# Side-chain replacements in a minibinder against a phosphoesterase

The target is a phosphoesterase from the unclassified ANME-2 cluster, possibly one domain of the full protein.

Target sequence: MKITVISDTHLRPGQPIEILPRPLLDMLASSDMIVHAGDFVSLQCYNELQDINNLVGVAGNTDSREIRHMLPEHTTFEAEGIRIGVTHRGQLSVVDMTGLGYLARELEVDLLIFGHIHRPRLHKSGDITLLCPGSPTSPRQSEPSAAELMIEDGEVSAAIVNFQGKVCGSTEFARSLGRN

Starting binder sequence: RRKRVEVYDAEKGEQKEYEVESPEEARKLVKEKFGDNVNIDVDTYVDDGVIYENFDVFDKNGEFVADVFMPV

This is the structural model for those sequences.
């Protein structure tokens, strides 16, 4: 199973998802599902992503009231025996790996996907993996990015995909845990 | 010390960098760019021992117009 993970797309009404990097649009359409860790901003962004593929999403702090009423703050699902959680910024006023780790344990997941920081992070803490895909539109001291999950036979591999510069397709799909 | 501040203008879809000497200067910059009537929500992110502030900027109607990121 292949999952495209995005967050913090920050597209206002009237800004279509075609603003996203072309390689990302290809990834979104060719994967088995999309995970969005919040901050779509507009219902248009949500609806257009849902038209492309199966979408699991959570509400972020900059999302419209419509999105915040429709989507949960946290959600969990299972993919090929892997328990996966999604949150925007966790449940604490300070966002850090410790607090996100506590949420992952509370949700009883193997992998917690989060957003908000607009920087890619892949952090392993014991049996729990914390993944932030970054932002494809408004990165913070980083390149525009997303993440890709490959889940097979109860094993997960994750990669950060960067879209900076003239070569957006320079993606390392070799197993790369905790290096980015 | 001067801090590098990244400002994302959501309406324009543009990100620019600025230098400021303090969080107060960053707030002043936001009001100059987006208006005195904006609401600024602040939270803190900690990564590898570095503290960051994130400003989410909303207009008077509650609509998201910008975000601002800086190390503290």
């Amino acid at each position: 199973m292949k999952i495209t993970v995005i967050s913090d797309t920050h597209l206002r009404p009237g800004q279509p998802i075609e603003i996203l990097p072309r390689p990302l649009l290809d990834m979104l359409a060719s994967s088995d599902m999309i995970v969005h860790a919040g901050d779509f901003v507009s219902l248009q962004c949500y609806n257009e992503l849902q038209d492309i593929n199966n979408l699991v999403g959570v509400a972020g702090n900059t999302d419209s009231r419509e999105i915040r009423h429709m989507l949960p703050e946290h959600t969990t699902f299972e993919a090929e025996g892997i328990r996966i959680g999604v949150t925007h910024r966790g449940q604490l006023s300070v966002v850090d790996m410790t607090g996100l780790g506590y949420l992952a344990r509370e949700l009883e997941v193997d992998l917690l996907i989060f957003g908000h920081i607009h920087r890619p992070r892949l952090h392993k803490s014991g049996d729990i993996t914390l993944l932030c895909p970054g932002s494809p539109t408004s990165p913070r001291q980083s390149e525009p990015s997303a993440a890709e999950l490959m889940i097979e036979d109860g094993e997960v591999s994750a990669a950060i995909v960067n879209f900076q510069g003239k070569v957006c397709g320079s993606t390392e799909f070799a197993r790369s845990l905790g290096r980015n | 010390r001067r801090k590098r501040v990244e400002v994302y203008d959501a309406e324009k879809g543009e990100q620019k960098e600025y230098e400021v000497e303090s969080p107060e200067e960053a707030r002043k910059l936001v009001k100059e760019k987006f208006g005195d009537n904006v609401n600024i929500d602040v939270d803190t992110y900690v990564d590898d021992g570095v503290i960051y502030e994130n400003f989410d900027v909303f207009d008077k109607n509650g609509e998201f117009v910008a975000d601002v990121f800086m190390p503290v």

All structures and binding effects described here are predicted by computation, not measured in a laboratory.

## 1. Y8I and D47S

With Y8I in strand 1 and D47S in strand 3, the binder comes out behind the starting design in the prediction. Its Tyr8 rests against the target's His10 and Ser138 and hydrogen-bonds to the His10 backbone, whereas isoleucine finds no lasting contact. Serine gives up Asp47's salt bridge to target Arg121, and the binder's Ala10 and Glu11 lose their backbone hydrogen bonds to target Gln15. Either replacement could be responsible.

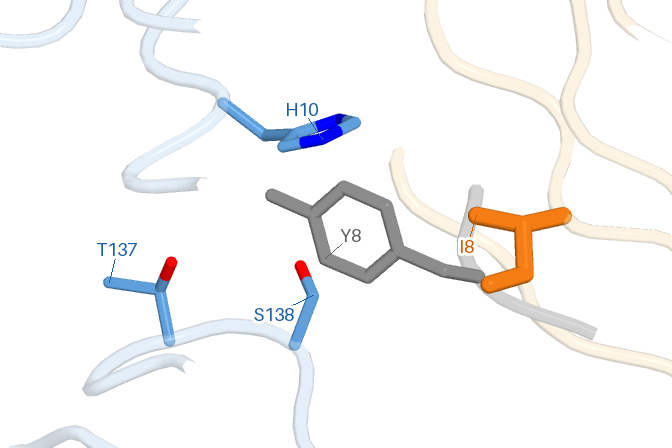
Y8I beside target His10, Thr137 and Ser138, with the old side chain gray, the new one orange and target residues blue. Each close-up shows one of several predicted models, with close polar atoms joined by dashes; a bond that most other predictions lack is treated as absent in the text.

## 2. E6S, E11W and V46Y

Combining E6S in strand 1, E11W in a loop and V46Y in strand 3 is computed to be unfavorable. Binder Trp11 keeps the backbone hydrogen bond to target Gln15, but Ser6 loses glutamate's bond to the target's Gln141 backbone. The binder shifts, and its positions 44 and 46 both stop pairing with the backbone of target Val95. That pairing joins the proteins as strands join in a sheet, so losing it is plausibly costly.

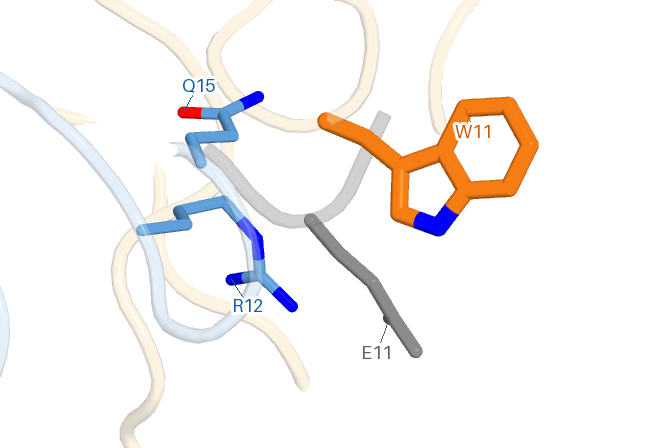
E11W with target Arg12 and Gln15.

## 3. F69N

F69N, in strand 5, comes out ahead in the prediction and becomes the best design so far. The binder's phenylalanine lies against target Arg140 and Gln141, while asparagine retains only the Arg140 contact. Elsewhere, binder Tyr45 gains a hydrogen bond to Arg140 and binder Arg4 settles against Gln141. A smaller, polar side chain may suit these polar target residues by leaving room for other partners.

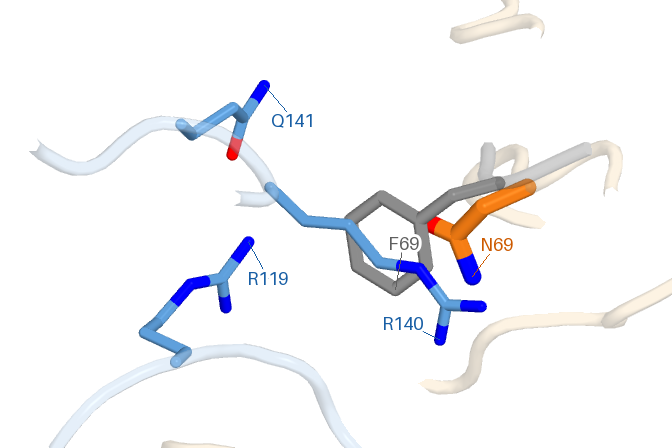
F69N with target Arg119, Arg140 and Gln141.

## 4. Q15H and D48E

Q15H in strand 2 and D48E in a loop together come out about level in the prediction, so neither is kept. Like glutamine, binder His15 hydrogen-bonds to the target's Pro139 backbone, but it lacks the contact with Ser138. Glu48, one carbon longer than aspartate, turns a glancing contact with target Arg121 into packing and a salt bridge. The changes may cancel, or both may be minor.

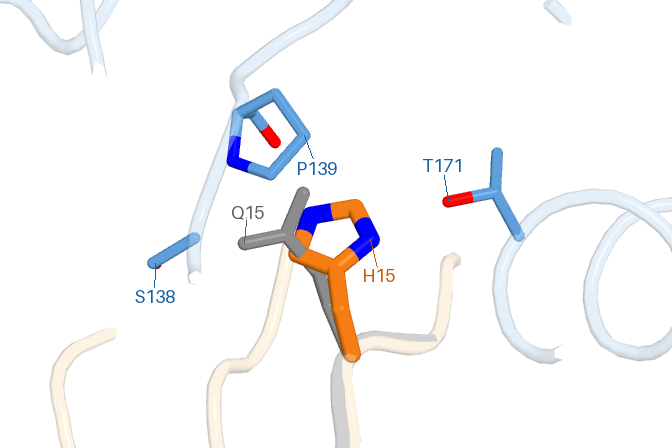
Q15H with target Ser138, Pro139 and Thr171, the old binder laid onto the new pose.

## 5. Y8F and F64Y

The pair Y8F, in strand 1, and F64Y, in a loop, is computed to be favorable, and both carry forward. One binder ring loses a hydroxyl while the other gains one. Phe8 stays against target Ser138 but lets go of His10. Tyr64 preserves phenylalanine's packing against target His10, Val41 and Thr62 and adds a hydrogen bond to His10. The hydroxyl may be more useful there, although neither replacement is tested alone.

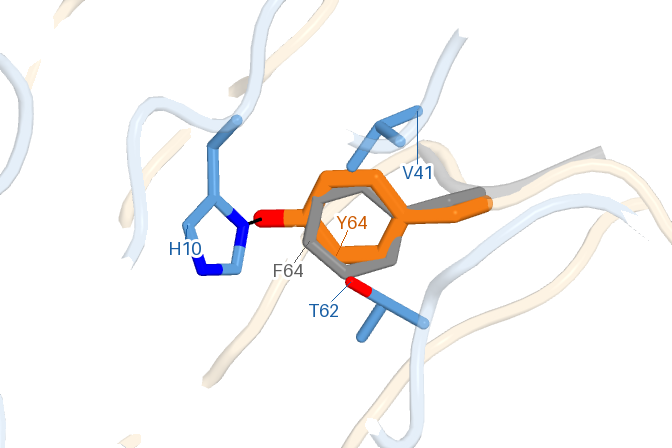
F64Y with target His10, Val41 and Thr62.

## 6. E6D, E19P and T44R

A variant with E6D, E19P and T44R, in strands 1, 2 and 3 respectively, comes out behind in the prediction. The binder's shorter Asp6 only grazes target Arg140 and Gln141, losing glutamate's packing and hydrogen bond. Arg44 keeps the backbone bond to target Val95 but not threonine's fit against Val94. Binder position 19 has no stable target contact either way, though proline could strain its strand.

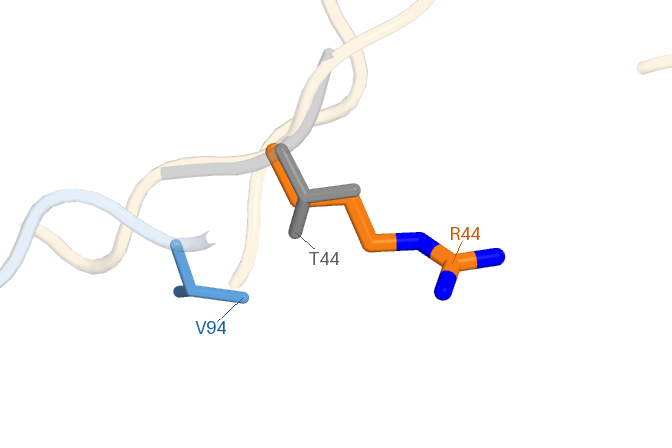
T44R with target Val94.

## 7. D43L, F58N and Y64Q

Making D43L in strand 3, F58N in strand 4 and Y64Q in a loop is computed to be strongly unfavorable. No binding arrangement is predicted reliably, so only the old contacts can guide us. Binder Asp43 forms a salt bridge with target Arg89 and a hydrogen bond with His116, neither possible for leucine's side chain. The rings of Phe58 and Tyr64 both cover target Thr62. Removing a charge and two rings together probably takes away too much support.

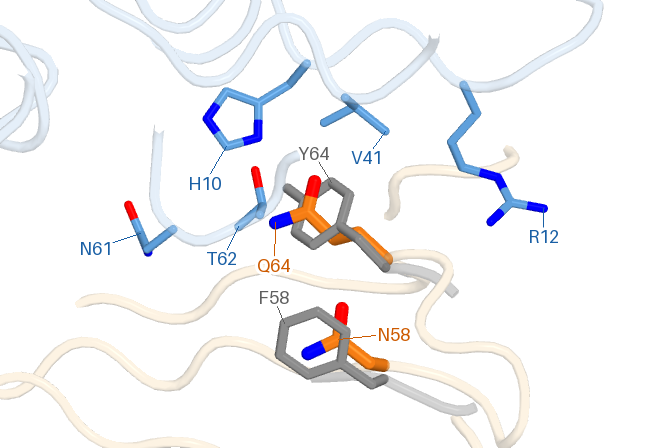
Y64Q and F58N laid onto the earlier design's pose, with target His10, Arg12, Val41, Asn61 and Thr62.

## 8. Q15G and E63I

Q15G in strand 2, paired with E63I in a loop, is computed to be roughly neutral and is not retained. Glycine loses binder Gln15's hydrogen bond to the target's Pro139 backbone, while position 63 merely brushes target Arg12 as either residue. The Pro139 bond therefore seems dispensable.

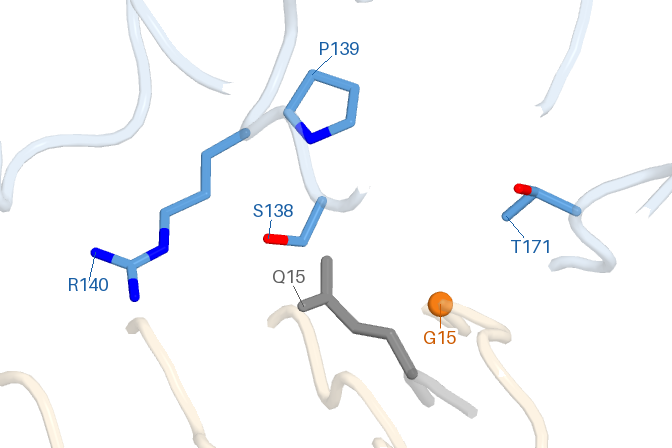
Q15G with target Ser138, Pro139, Arg140 and Thr171.

## 9. E6A, E11P and F58K

The prediction puts E6A in strand 1, E11P in a loop and F58K in strand 4 far behind the best design so far. Binder Ala6 loses the hydrogen bond to target Gln141, while Pro11 keeps its backbone bond to target Gln15 and adds packing against Arg12. Lys58 trades the ring on target Thr62 for a positive charge near target Arg68. Lost packing and repulsion are plausible causes, though the replacements are not separated.

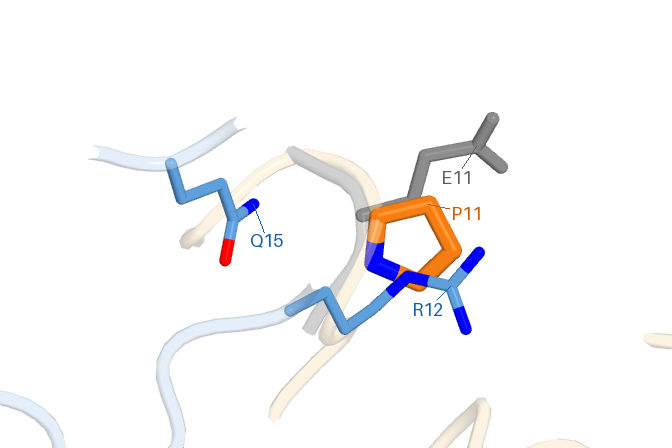
E11P with target Arg12 and Gln15.

## 10. E6R, D47I and N54E

E6R, D47I and N54E, in strands 1, 3 and 4, leave the prediction about level, and none is adopted. Binder Arg6 loses the bond to target Gln141. Ile47 exchanges salt bridges with target Arg119 and Arg121 for packing against Ile117 and Arg119, while binder Asp48 picks up Arg121. Glu54 turns a hydrogen bond with target Arg140 into a salt bridge. Gains may be offsetting losses.

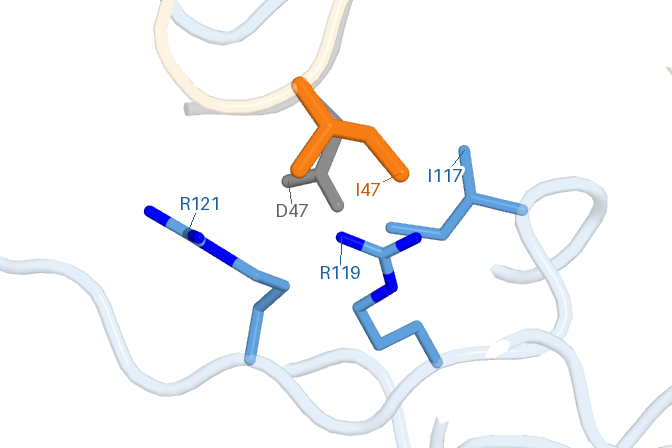
D47I with target Ile117, Arg119 and Arg121.

## 11. Y52R and D56T

Two strand 4 replacements, Y52R and D56T, are computed to make little difference and are set aside. Binder Arg52 hydrogen-bonds to target Gln141 in place of tyrosine's contacts with Arg119. Thr56 keeps aspartate's hydrogen bond to target Asn61 but not its packing on Thr62. Binder Asp43 also loses its salt bridge to target Arg89, suggesting that this bridge is not essential.

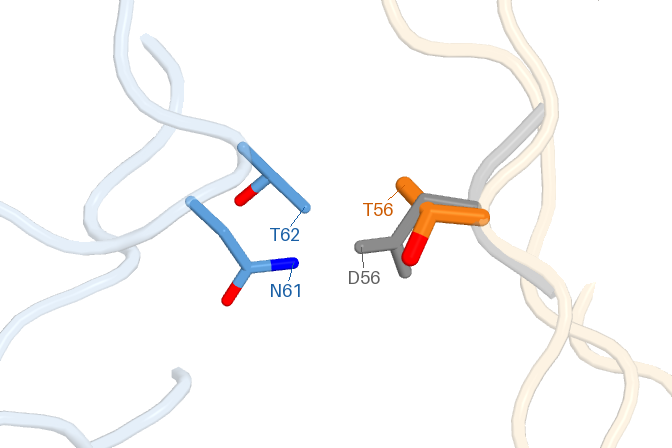
D56T with target Asn61 and Thr62.

## 12. E11D

The loop replacement E11D comes out about even in the prediction and is not carried forward here. Binder Asp11 keeps the backbone bond to target Gln15 and adds a salt bridge to target Arg12. Pairing charges means partly stripping them of water, which may explain why the bridge brings no clear gain.

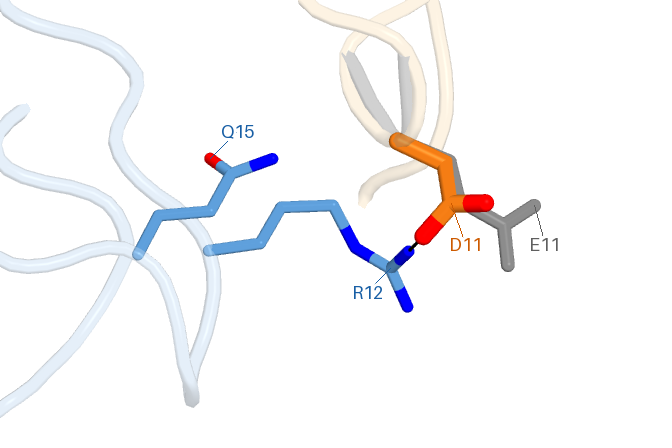
E11D with target Arg12 and Gln15.

## 13. E11D, T44D and F58V

Joining E11D with T44D in strand 3 and F58V in strand 4 is computed to be highly unfavorable. Since E11D alone is neutral, suspicion falls on the other two. Binder Asp44 loses both the packing on target Val94 and the backbone bond to Val95, and aspartate generally suits strands less well than threonine. Val58 loses phenylalanine's contact with target Thr62. New contacts from binder Asp43 evidently do not compensate.

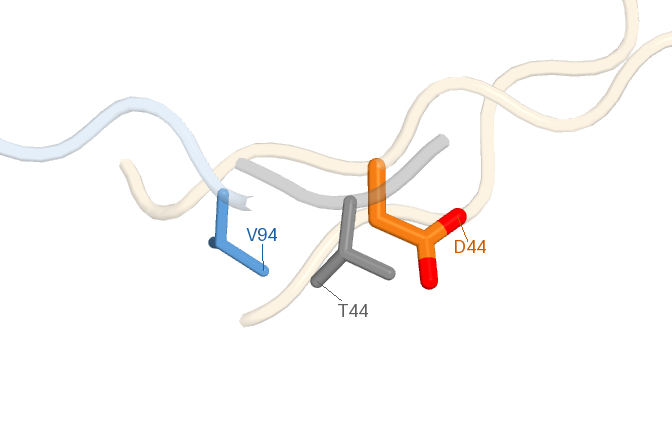
T44D with target Val94.

## 14. Y52F

Y52F, in strand 4, is computed to be about neutral, so tyrosine stays. Without its hydroxyl, the binder's ring loses the hydrogen bond to target Arg119 and most of its contact with it. As with Y52R, this suggests that the interaction contributes little.

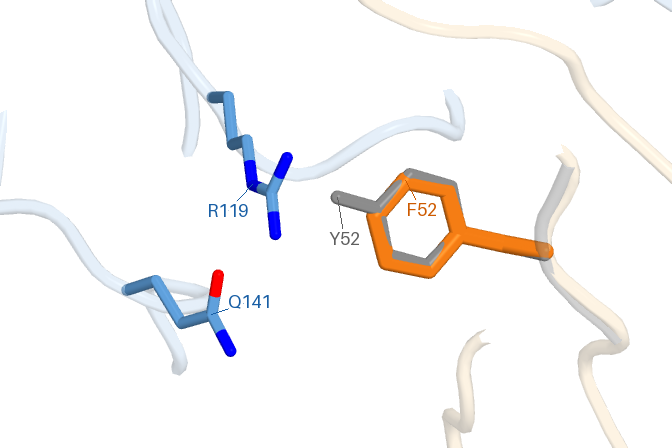
Y52F with target Arg119 and Gln141.

## 15. E11D, G13Q and D48E

With G13Q in strand 2 and the loop replacements E11D and D48E, the variant comes out ahead in the prediction, and all three are kept. Binder Gly13 has no persistent target contact. Glutamine reaches across to hydrogen-bond with the target's His10 backbone and Gln15, and nestles against target Gln15 and Ile19. Asp11 and Glu48 again form salt bridges with target Arg12 and Arg121. Both appeared earlier in neutral variants, making Gln13 the likeliest contributor, although it is never tested alone.

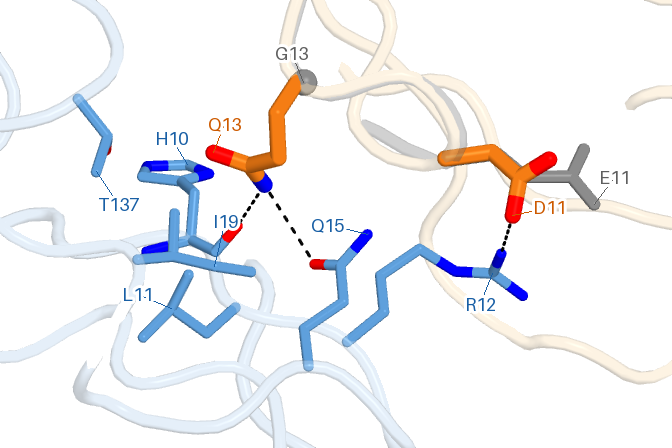
G13Q and E11D with target His10, Leu11, Arg12, Gln15, Ile19 and Thr137.

## 16. V65I and V72L

V65I in strand 5 and V72L at the binder's C-terminus come out about level in the prediction and are not kept. Position 65 still only skims target Arg12, and position 72 makes no sustained target contact. A new salt bridge from binder Glu63 to Arg12 brings no evident benefit.

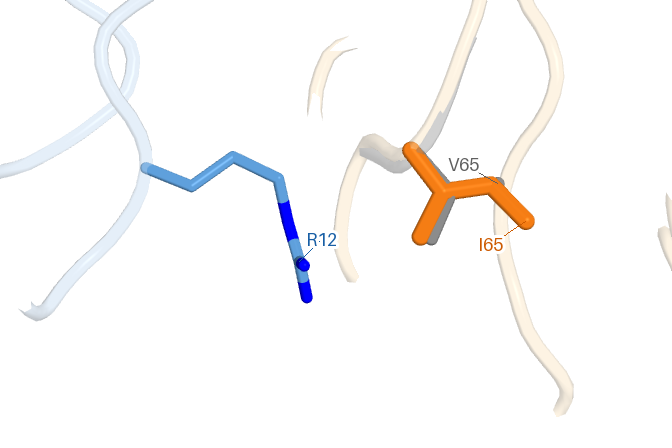
V65I with target Arg12.

## What this target wants from a binder

The best design overall is variant 15, which carries Y8F, E11D, G13Q, D48E, F64Y and F69N. It comes out far ahead of the start in the prediction, with a confidently modelled interface.

Final binder sequence: RRKRVEVFDADKQEQKEYEVESPEEARKLVKEKFGDNVNIDVDTYVDEGVIYENFDVFDKNGEYVADVNMPV

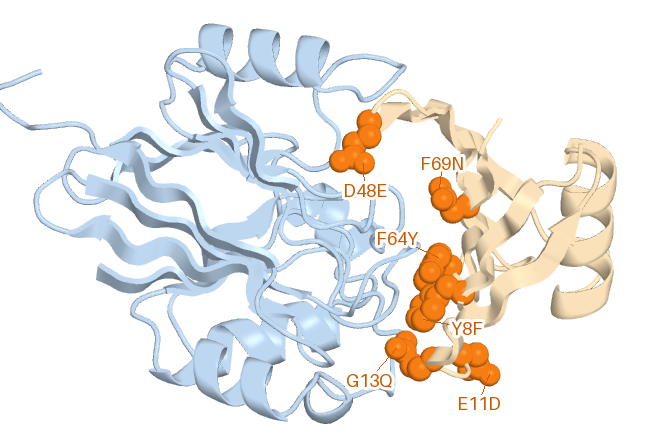
The final complex, with the target pale blue, the binder pale orange and side chains that differ from the start as orange spheres.

The predictions favor a binder whose Thr44 and Val46 pair with the backbone of target Val95, with aromatic rings at binder positions 8, 58 and 64 covering target Ser138, Thr62, Val41 and His10. They also favor polar side chains in particular places: tyrosine's hydroxyl at 64, glutamine at 13 reaching toward target His10 and Gln15, and a small asparagine at 69 beside target Arg140. Only the last is demonstrated by a single replacement.

Acidic binder residues at 11, 43, 47, 48 and 67 complement the target's arginines, but an extra salt bridge need not improve predicted binding. Binder positions 15 and 52 appear tolerant of change.

The predictions argue against disrupting the strand pairing, shortening binder Glu6 or placing positive charge near target Arg68. Above all, they favor keeping binder Phe58: every variant that replaces it falls far behind, though always with other replacements alongside.